The target is a glutaredoxin domain-containing protein from commelinids.

Target sequence: MARLLSNIVLKSLTGSSCSSTSMPTNKSSGISLQDIVRRDVKENPVFIYMKGLPDAPRCGFSALAVKVMQQYSVPIRARDILGDPKLKESVKAFTNWPTFPQIFIKGEFVGGSDIILSMHQKGELKNLLTDITRDDNQGGA

Starting nanobody, numbered sequentially along the chain: QVQLQESGGGLVQAGGSLRLSCAASGNTFSLFPMGWYRQAPGKEREFVAAINILGGTNYADSVKGRFTISRDNAKNTVYLQMNSLKPEDTAVYYCASGTGDYWGQGTQVTVSS

Structure prediction before any mutation:
């Protein structure tokens, strides 16, 4: 069974949109939270569900995850799960993992900040990310 | 490509124990979480246990305290120790890697009452 998901919107769907008085999880457009998660991880080579956002992390574990990933020349996209309990629960159900941050690389759940730090220290994260820096913006499709 | 092969299933009496093994081929085993899932006849496949590369674990509520997942990265193998088995644990057990992109063939566990 494949868990690859398509990605439709980053940040602007979950809370950055100031064009509407409605909630960031508005489903009137026919897009479910499960579809959003599937699209996030499929369409972005690195995706992080975290407390806060990369510019302003709200938890030390989330800040560590961003800090580690920023050592690499790869695009990083994220969603803030604080204040969005439906998104939070959808991500936990998707991964069967209870804690955040949750980091996805090339569509696969890898782990949290402790995992990413360990992989970084062993050189494993660099190897996993090598093809992303060459392939992820071929024409910006 | 990852190939997964489960073993260790069989028939056991309620209250008994079994240990499942999952051998992985390929070079990505040690980079991703591994998990066990199960499917009883006529039911959807359900999560049982997961283990990350540092040994952190998560369990379905129905198996907490009875089942233990472990991994041996040198042998590319994940294990499921199943204790205090109940008839409700009867299912085909599947090993999976990552977010479930690769699955084994499954191994049958039958718990008689």
């Amino acid at each position: 069974m494949a868990r690859l998901l398509s990605n439709i919107v980053l940040k602007s769907l979950t809370g950055s949109s100031c064009s509407s008085t409605s909630m960031p999880t508005n489903k009137s457009s026919g897009i479910s939270l499960q579809d959003i998660v599937r699209r996030d991880v499929k369409e972005n080579p690195v995706f992080i569900y975290m407390k806060g956002l990369p510019d302003a992390p709200r938890c030390g574990f989330s800040a560590l995850a961003v800090k580690v990933m920023q050592q690499y020349s790869v695009p990083i996209r994220a969603r803030d799960i604080l204040g969005d309990p439906k998104l939070k629960e959808s991500v936990k159900a998707f991964t069967n993992w209870p804690t955040f941050p949750q980091i996805f690389i090339k569509g696969e759940f890898v782990g949290g900040s402790d995992i990413i730090l360990s992989m970084h220290q062993k050189g494993e994260l660099k190897n996993l990310l090598t093809d992303i820096t060459r392939d992820d913006n071929q024409g910006g499709a | 490509q990852v190939q997964l092969q489960e073993s260790g299933g069989g028939l056991v009496q309620a209250g008994g124990s079994l240990r499942l093994s999952c051998a992985a081929s390929g070079n990505t085993f040690s980079l991703f979480p591994m998990g066990w899932y199960r499917q009883a006849p006529g039911k959807e496949r359900e999560f049982v246990a997961a283990i990350n590369i540092l040994g952190g674990t998560n369990y379905a509520d129905s198996v907490k305290g009875r089942f233990t997942i472990s991994r041996d990265n040198a042998k590319n193998t994940v294990y499921l120790q199943m204790n205090s088995l109940k008839p409700e644990d009867t299912a085909v057990y599947y090993c999976a890697s990552g977010t479930g992109d690769y699955w084994g063939q499954g191994t049958q566990v039958t718990v008689s009452s």

Nothing here has been measured: every structure and every outcome is a computed prediction.

## Step 1

The variant with L31I, L54D, N58D and D101G behaves in the model as a severely compromised binder. It has no reliable pose, so we can only ask what it puts at risk. In the starting design, our incumbent, Leu31 rests on target Glu124, and Leu54 on target Asp114, Ile115 and Ser118. Binder Asn58 hydrogen-bonds to the backbone of target Asn96, while binder Asp101 sits near the like-charged target Glu108. The new aspartate at 54 could be repelled by Asp114.

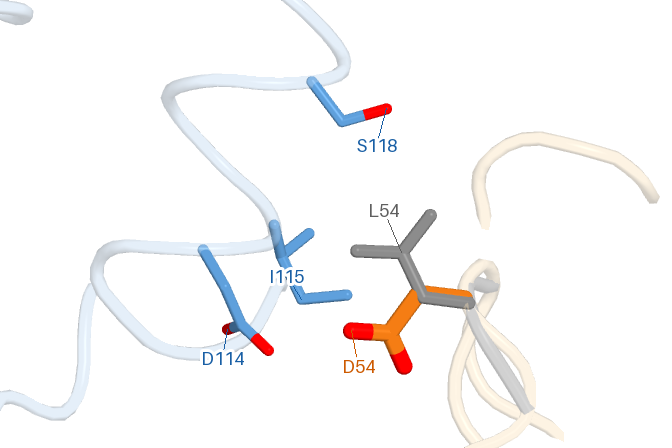
L54D laid onto the earlier pose near target Asp114, Ile115 and Ser118, with the old side chain gray, the new one orange and target residues blue. These views use one predicted model apiece and draw its polar contacts as dashes; some don't hold up in repeat predictions, and the text doesn't count them.

## Step 2

Swap in T28S and D101N, and predicted binding ends up stronger. Position 28 in CDR1 makes no lasting contact either way. In CDR3, Asn101 trades a charge conflict with target Glu108 for a hydrogen bond and packing. An amide can donate to a carboxylate, so this is the likelier source of the gain. Both substitutions enter the incumbent.

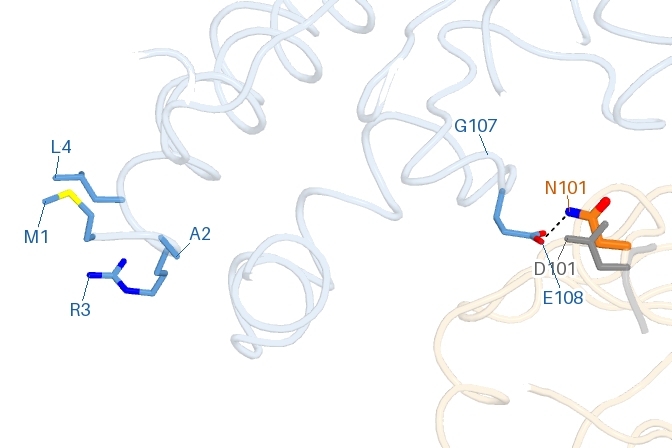
D101N with target residues including Gly107 and Glu108.

## Step 3

Given L31M and N58F, the variant is expected to fall far short of the incumbent, and we discard it. Its placement is uncertain. Methionine keeps position 31 hydrophobic, but phenylalanine at 58, in CDR2, cannot make asparagine's hydrogen bond and may crowd target Trp97 and Pro98.

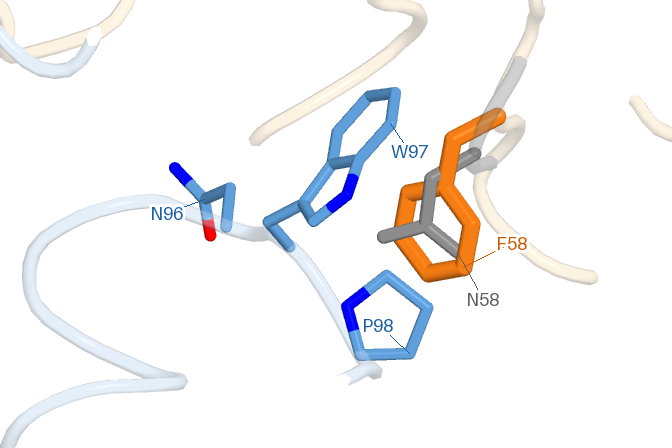
N58F with target Asn96, Trp97 and Pro98.

## Step 4

By the model's reckoning, the variant with L54I and N58A is a much weaker binder. Again no dependable pose emerges. Isoleucine is a modest change beside target Ile115, whereas alanine removes the amide that reaches target Asn96. That suggests the trouble at 58 goes beyond bulk.

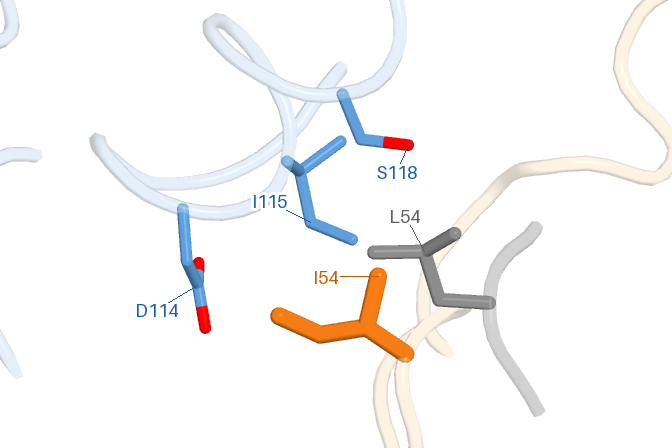
L54I with target Asp114, Ile115 and Ser118.

## Step 5

The variant with L31E and L54S is modelled as a badly compromised binder. The model cannot settle its position. Glutamate at 31 in CDR1 would face target Glu124, inviting repulsion, and serine at 54 in CDR2 offers less packing surface. We cannot separate the two effects.

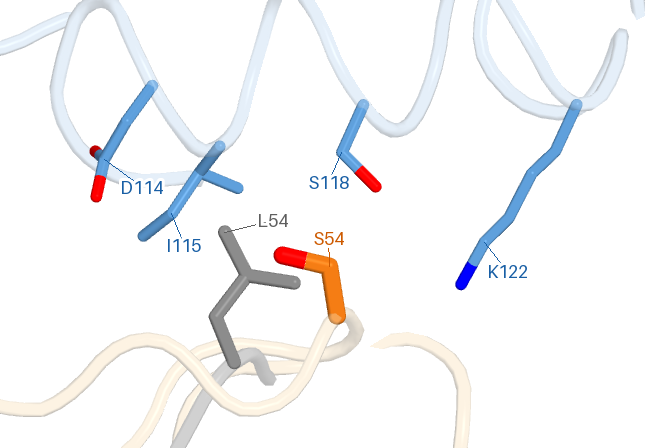
L54S with target Asp114, Ile115, Ser118 and Lys122.

## Step 6

Put in P33L and I53L, and we get a stronger predicted binder. In CDR1, Pro33 lay against target Phe109 and Val110; Leu33 keeps Phe109 and reaches Trp97 instead of Val110. In CDR2, Leu53 retains isoleucine's contacts with target Ile115 and Met119. Meanwhile, binder Phe32 gains target Met119 and Leu128, and binder Leu31 leaves target Glu124. A better hydrophobic fit plausibly explains the result, and this becomes the incumbent.

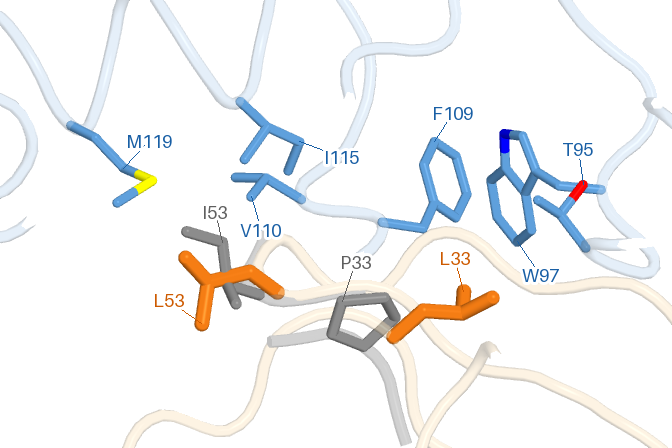
P33L and I53L with target Trp97, Phe109, Val110, Ile115 and Met119.

## Step 7

With L53F and N58F, binding is expected to fall well below the incumbent's. There is no trustworthy pose to inspect. A ring may fit poorly where Leu53 meets target Ile115 and Met119, and the hydrogen bond from 58 is sacrificed once more.

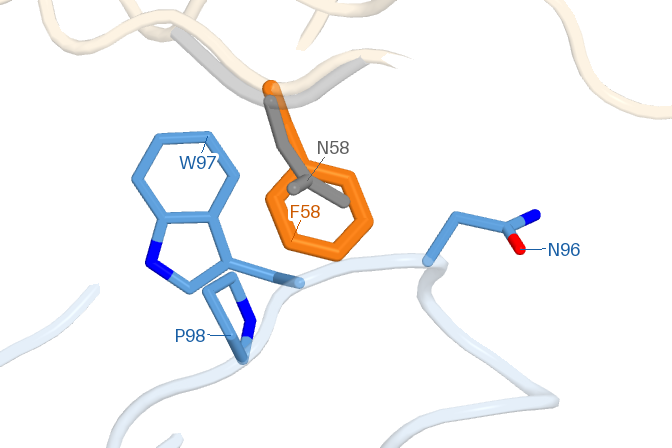
N58F laid onto the earlier pose near target Asn96, Trp97 and Pro98.

## Step 8

The model rates the variant with N52R, L53R, T57R and T99V as far weaker. Arg52 forms a salt bridge with target Asp114, and Arg53 another with target Glu124, but both give up target Ile115, and 53 also loses Met119. Arg57, like the threonine before it, only grazes target Trp97. In CDR3, Thr99 packed against target Phe94, Phe104 and Phe109; valine loses Phe109. The salt bridges apparently cannot repay the lost packing.

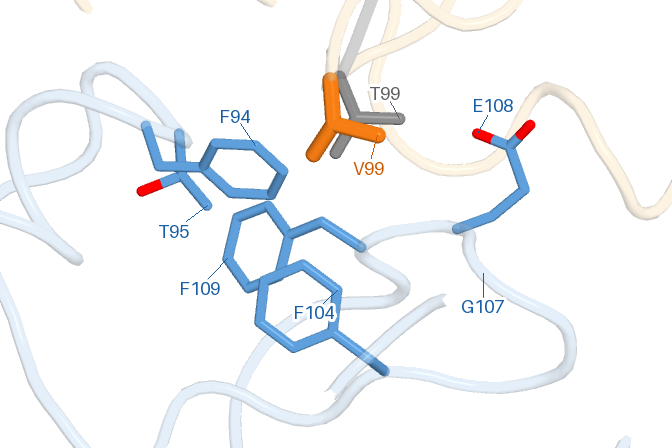
T99V with target Phe94, Phe104 and Phe109.

## Step 9

The variant with N52W, T57L, T99I and N101K behaves, in prediction, as a greatly impaired binder. Lysine might seem a natural partner for target Glu108, but no convincing pose appears. Tryptophan may be too large where binder Asn52 meets target Trp97 and Ile115, though any of the four substitutions could contribute.

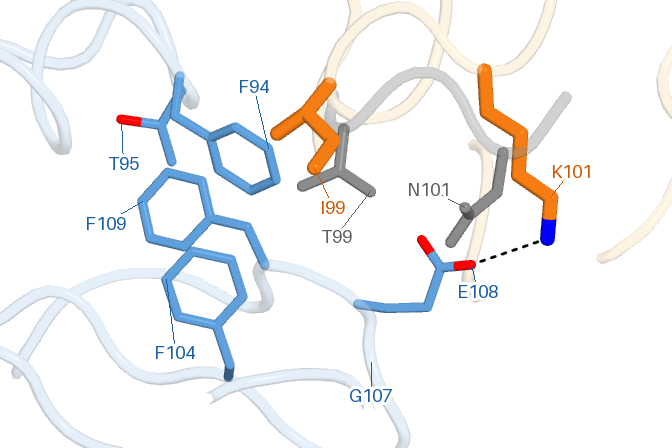
T99I and N101K with target Phe94, Phe104, Glu108 and Phe109.

## Step 10

Swap in N52V and N101S, and computed binding ends up much weaker. Val52 still touches target Trp97 and Ile115, but its neighbour Leu53 slips off Ile115. Ser101 loses steady contact with the target, probably being too short to reach Glu108. Even small side chains can evidently unsettle this interface.

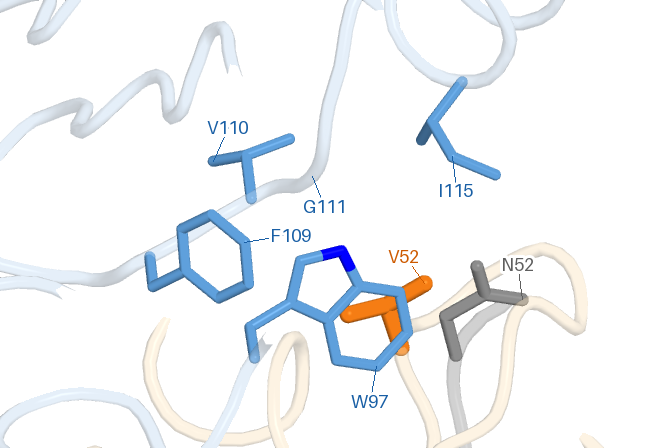
N52V with target Trp97 and Ile115.

## Step 11

Given N52F and T99W, the variant is expected to trail the incumbent by a wide margin. Its pose is unresolved. Both substitutions put large rings where compact polar residues already meet the target's aromatics, so crowding is a reasonable guess.

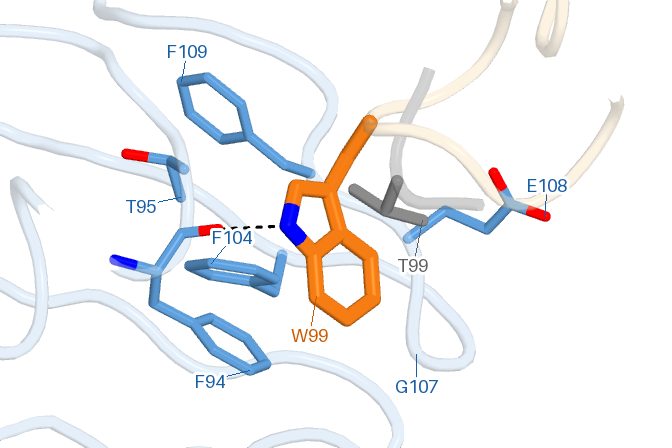
T99W with target Phe94, Phe104 and Phe109.

## Step 12

By the model's reckoning, N58P with N101Q gives a far weaker binder, without a credible pose. Glutamine keeps the amide at 101 but extends its reach. Proline removes the amide that bonds to target Asn96 and constrains the binder's backbone.

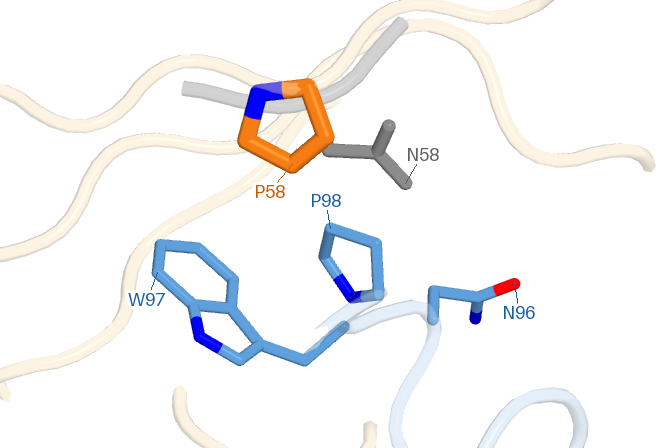
N58P with target Asn96, Trp97 and Pro98.

## Step 13

The variant with L53G and T99V comes out as a heavily compromised binder in the model. Gly53, with no side chain, only brushes target Ile115 and loses Met119. Val99 keeps target Phe94 and meets Thr95, but leaves Phe104 and Phe109. Packing thins in both CDR2 and CDR3, which probably accounts for the drop.

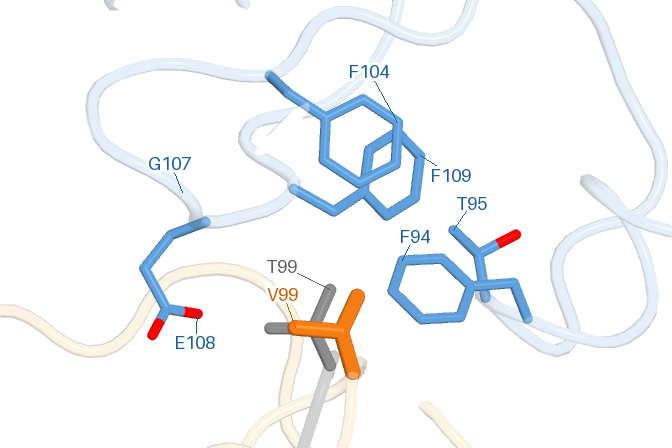
T99V with target Phe94, Thr95, Phe104 and Phe109.

## Step 14

Introduce L53F, L54F, G56R and T99R, and predicted binding ends up far weaker. Phe53 merely skims target Ile115 and Lys122, and Phe54 keeps target Asp114 and Ile115 but not Ser118. Arg99 trades target Phe104 and Phe109 for Thr95, and binder Asn101 loses its hydrogen bond. There are gains, Arg56 against target Trp97 and binder Phe29 against target Glu108, but seemingly too little to compensate.

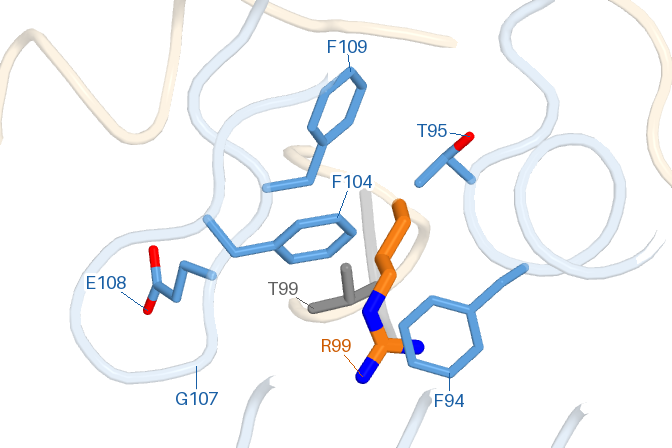
T99R with target Phe94, Thr95, Phe104 and Phe109.

## Step 15

Given L54Y and N101Y, the variant is expected to fall short of the incumbent, plainly though less drastically. Tyr54 holds target Ile115 and Ser118 but drops Asp114, and binder Leu53 loses Ile115. Tyr101 makes only glancing contact with target Glu108. The lost hydrogen bond and the disturbed packing may both matter.

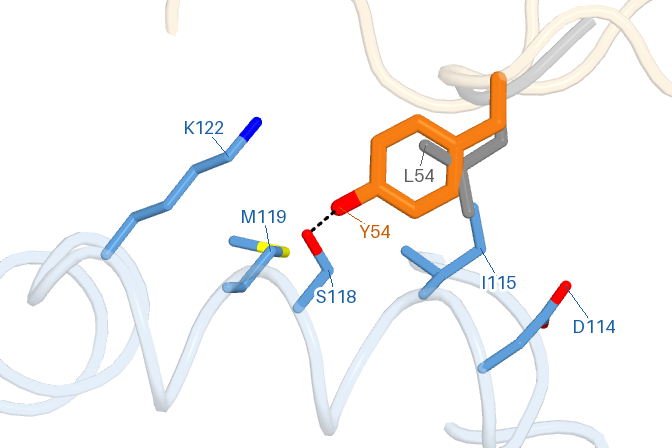
L54Y with target Asp114, Ile115 and Ser118.

## Step 16

The model puts the variant with L53D and G98N far below the incumbent. In CDR3, Gly98 hardly met target Phe94 and Thr95; Asn98 hydrogen-bonds to target Glu108 and the Phe109 backbone. Binder Phe29 gains target Glu108, and binder Phe32 trades target Leu128 for Ile115. But Asp53 loses Met119 and scarcely reaches Ile115. A charge at this hydrophobic site may cost more than the new bonds return.

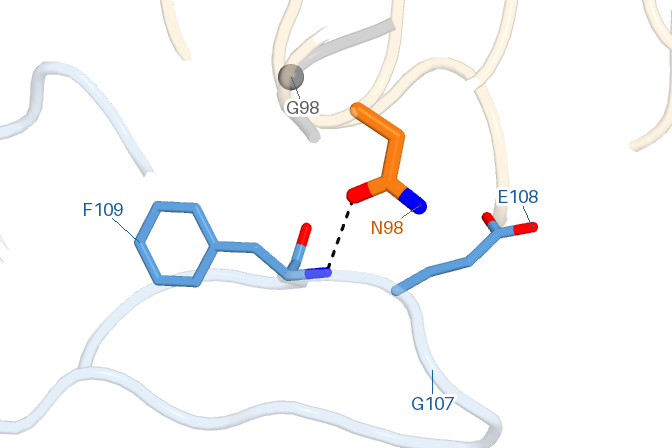
G98N with target Gly107, Glu108 and Phe109.

## Step 17

The variant with L33V, L54G, G56D and G100Q behaves as an improved binder in the model and becomes the incumbent. Val33 keeps target Trp97 and Phe109. Gly54 gives up nearly all of leucine's contacts, so that packing appears dispensable here. Asp56 presses on target Trp97, which glycine only grazed, although it sits near the like-charged Asp114. In CDR3, Gln100 hydrogen-bonds to the backbone of target Phe94, where glycine had no steady contact, and Thr99 gains packing and a hydrogen bond with target Glu108. Those bonds are a plausible explanation, but no substitution is isolated.

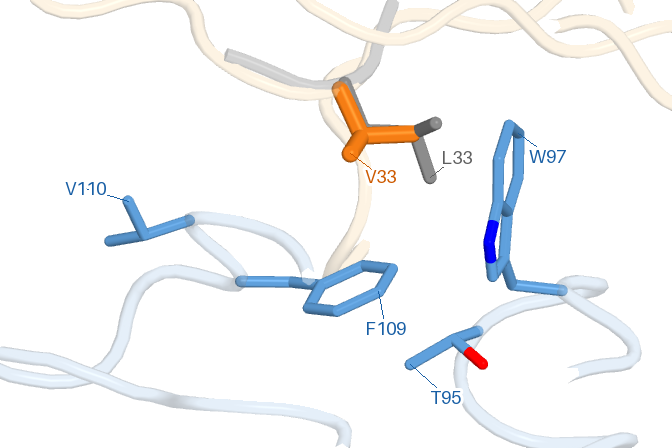
L33V with target Thr95, Trp97, Phe109 and Val110.

## What the target asks for

This last incumbent is the best design overall, predicted to bind far better than the start and with a confidently modelled interface. It carries T28S, P33V, I53L, L54G, G56D, G100Q and D101N.

Final sequence: QVQLQESGGGLVQAGGSLRLSCAASGNSFSLFVMGWYRQAPGKEREFVAAINLGGDTNYADSVKGRFTISRDNAKNTVYLQMNSLKPEDTAVYYCASGTQNYWGQGTQVTVSS

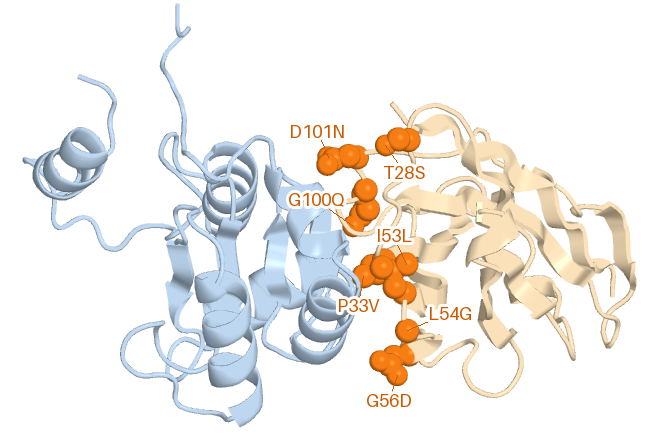
The final complex, with the target pale blue, the binder pale orange and side chains that differ from the start as orange spheres.

Because substitutions always came in groups, the lessons are inferences. The predictions favor hydrophobic cover over the target's strand and helix surfaces: binder Phe32 on Val110, Met119 and Leu128, an aliphatic residue at 33 on Phe109 and nearby Trp97, and leucine or isoleucine at 53 on Ile115.

At the target's Asn96 to Pro98 loop, they favor keeping binder Asn52 and Asn58, since every variant replacing either fares far worse. Framework Tyr37 and Phe47, and Ala50 in CDR2, also hold this loop but were never varied.

In CDR3, they favor neutral polar side chains: Thr99 among the target's phenylalanines, sharing Glu108 with Asn101, and Gln100 reaching the Phe94 backbone. Position 54 can do without a side chain, at least in the final combination.

What the predictions disfavor is an acid at 101, large rings at 52 or 99, and a charge, a ring or glycine at 53. New salt bridges and hydrogen bonds do not appear to pay when they come at the expense of the hydrophobic core of the interface.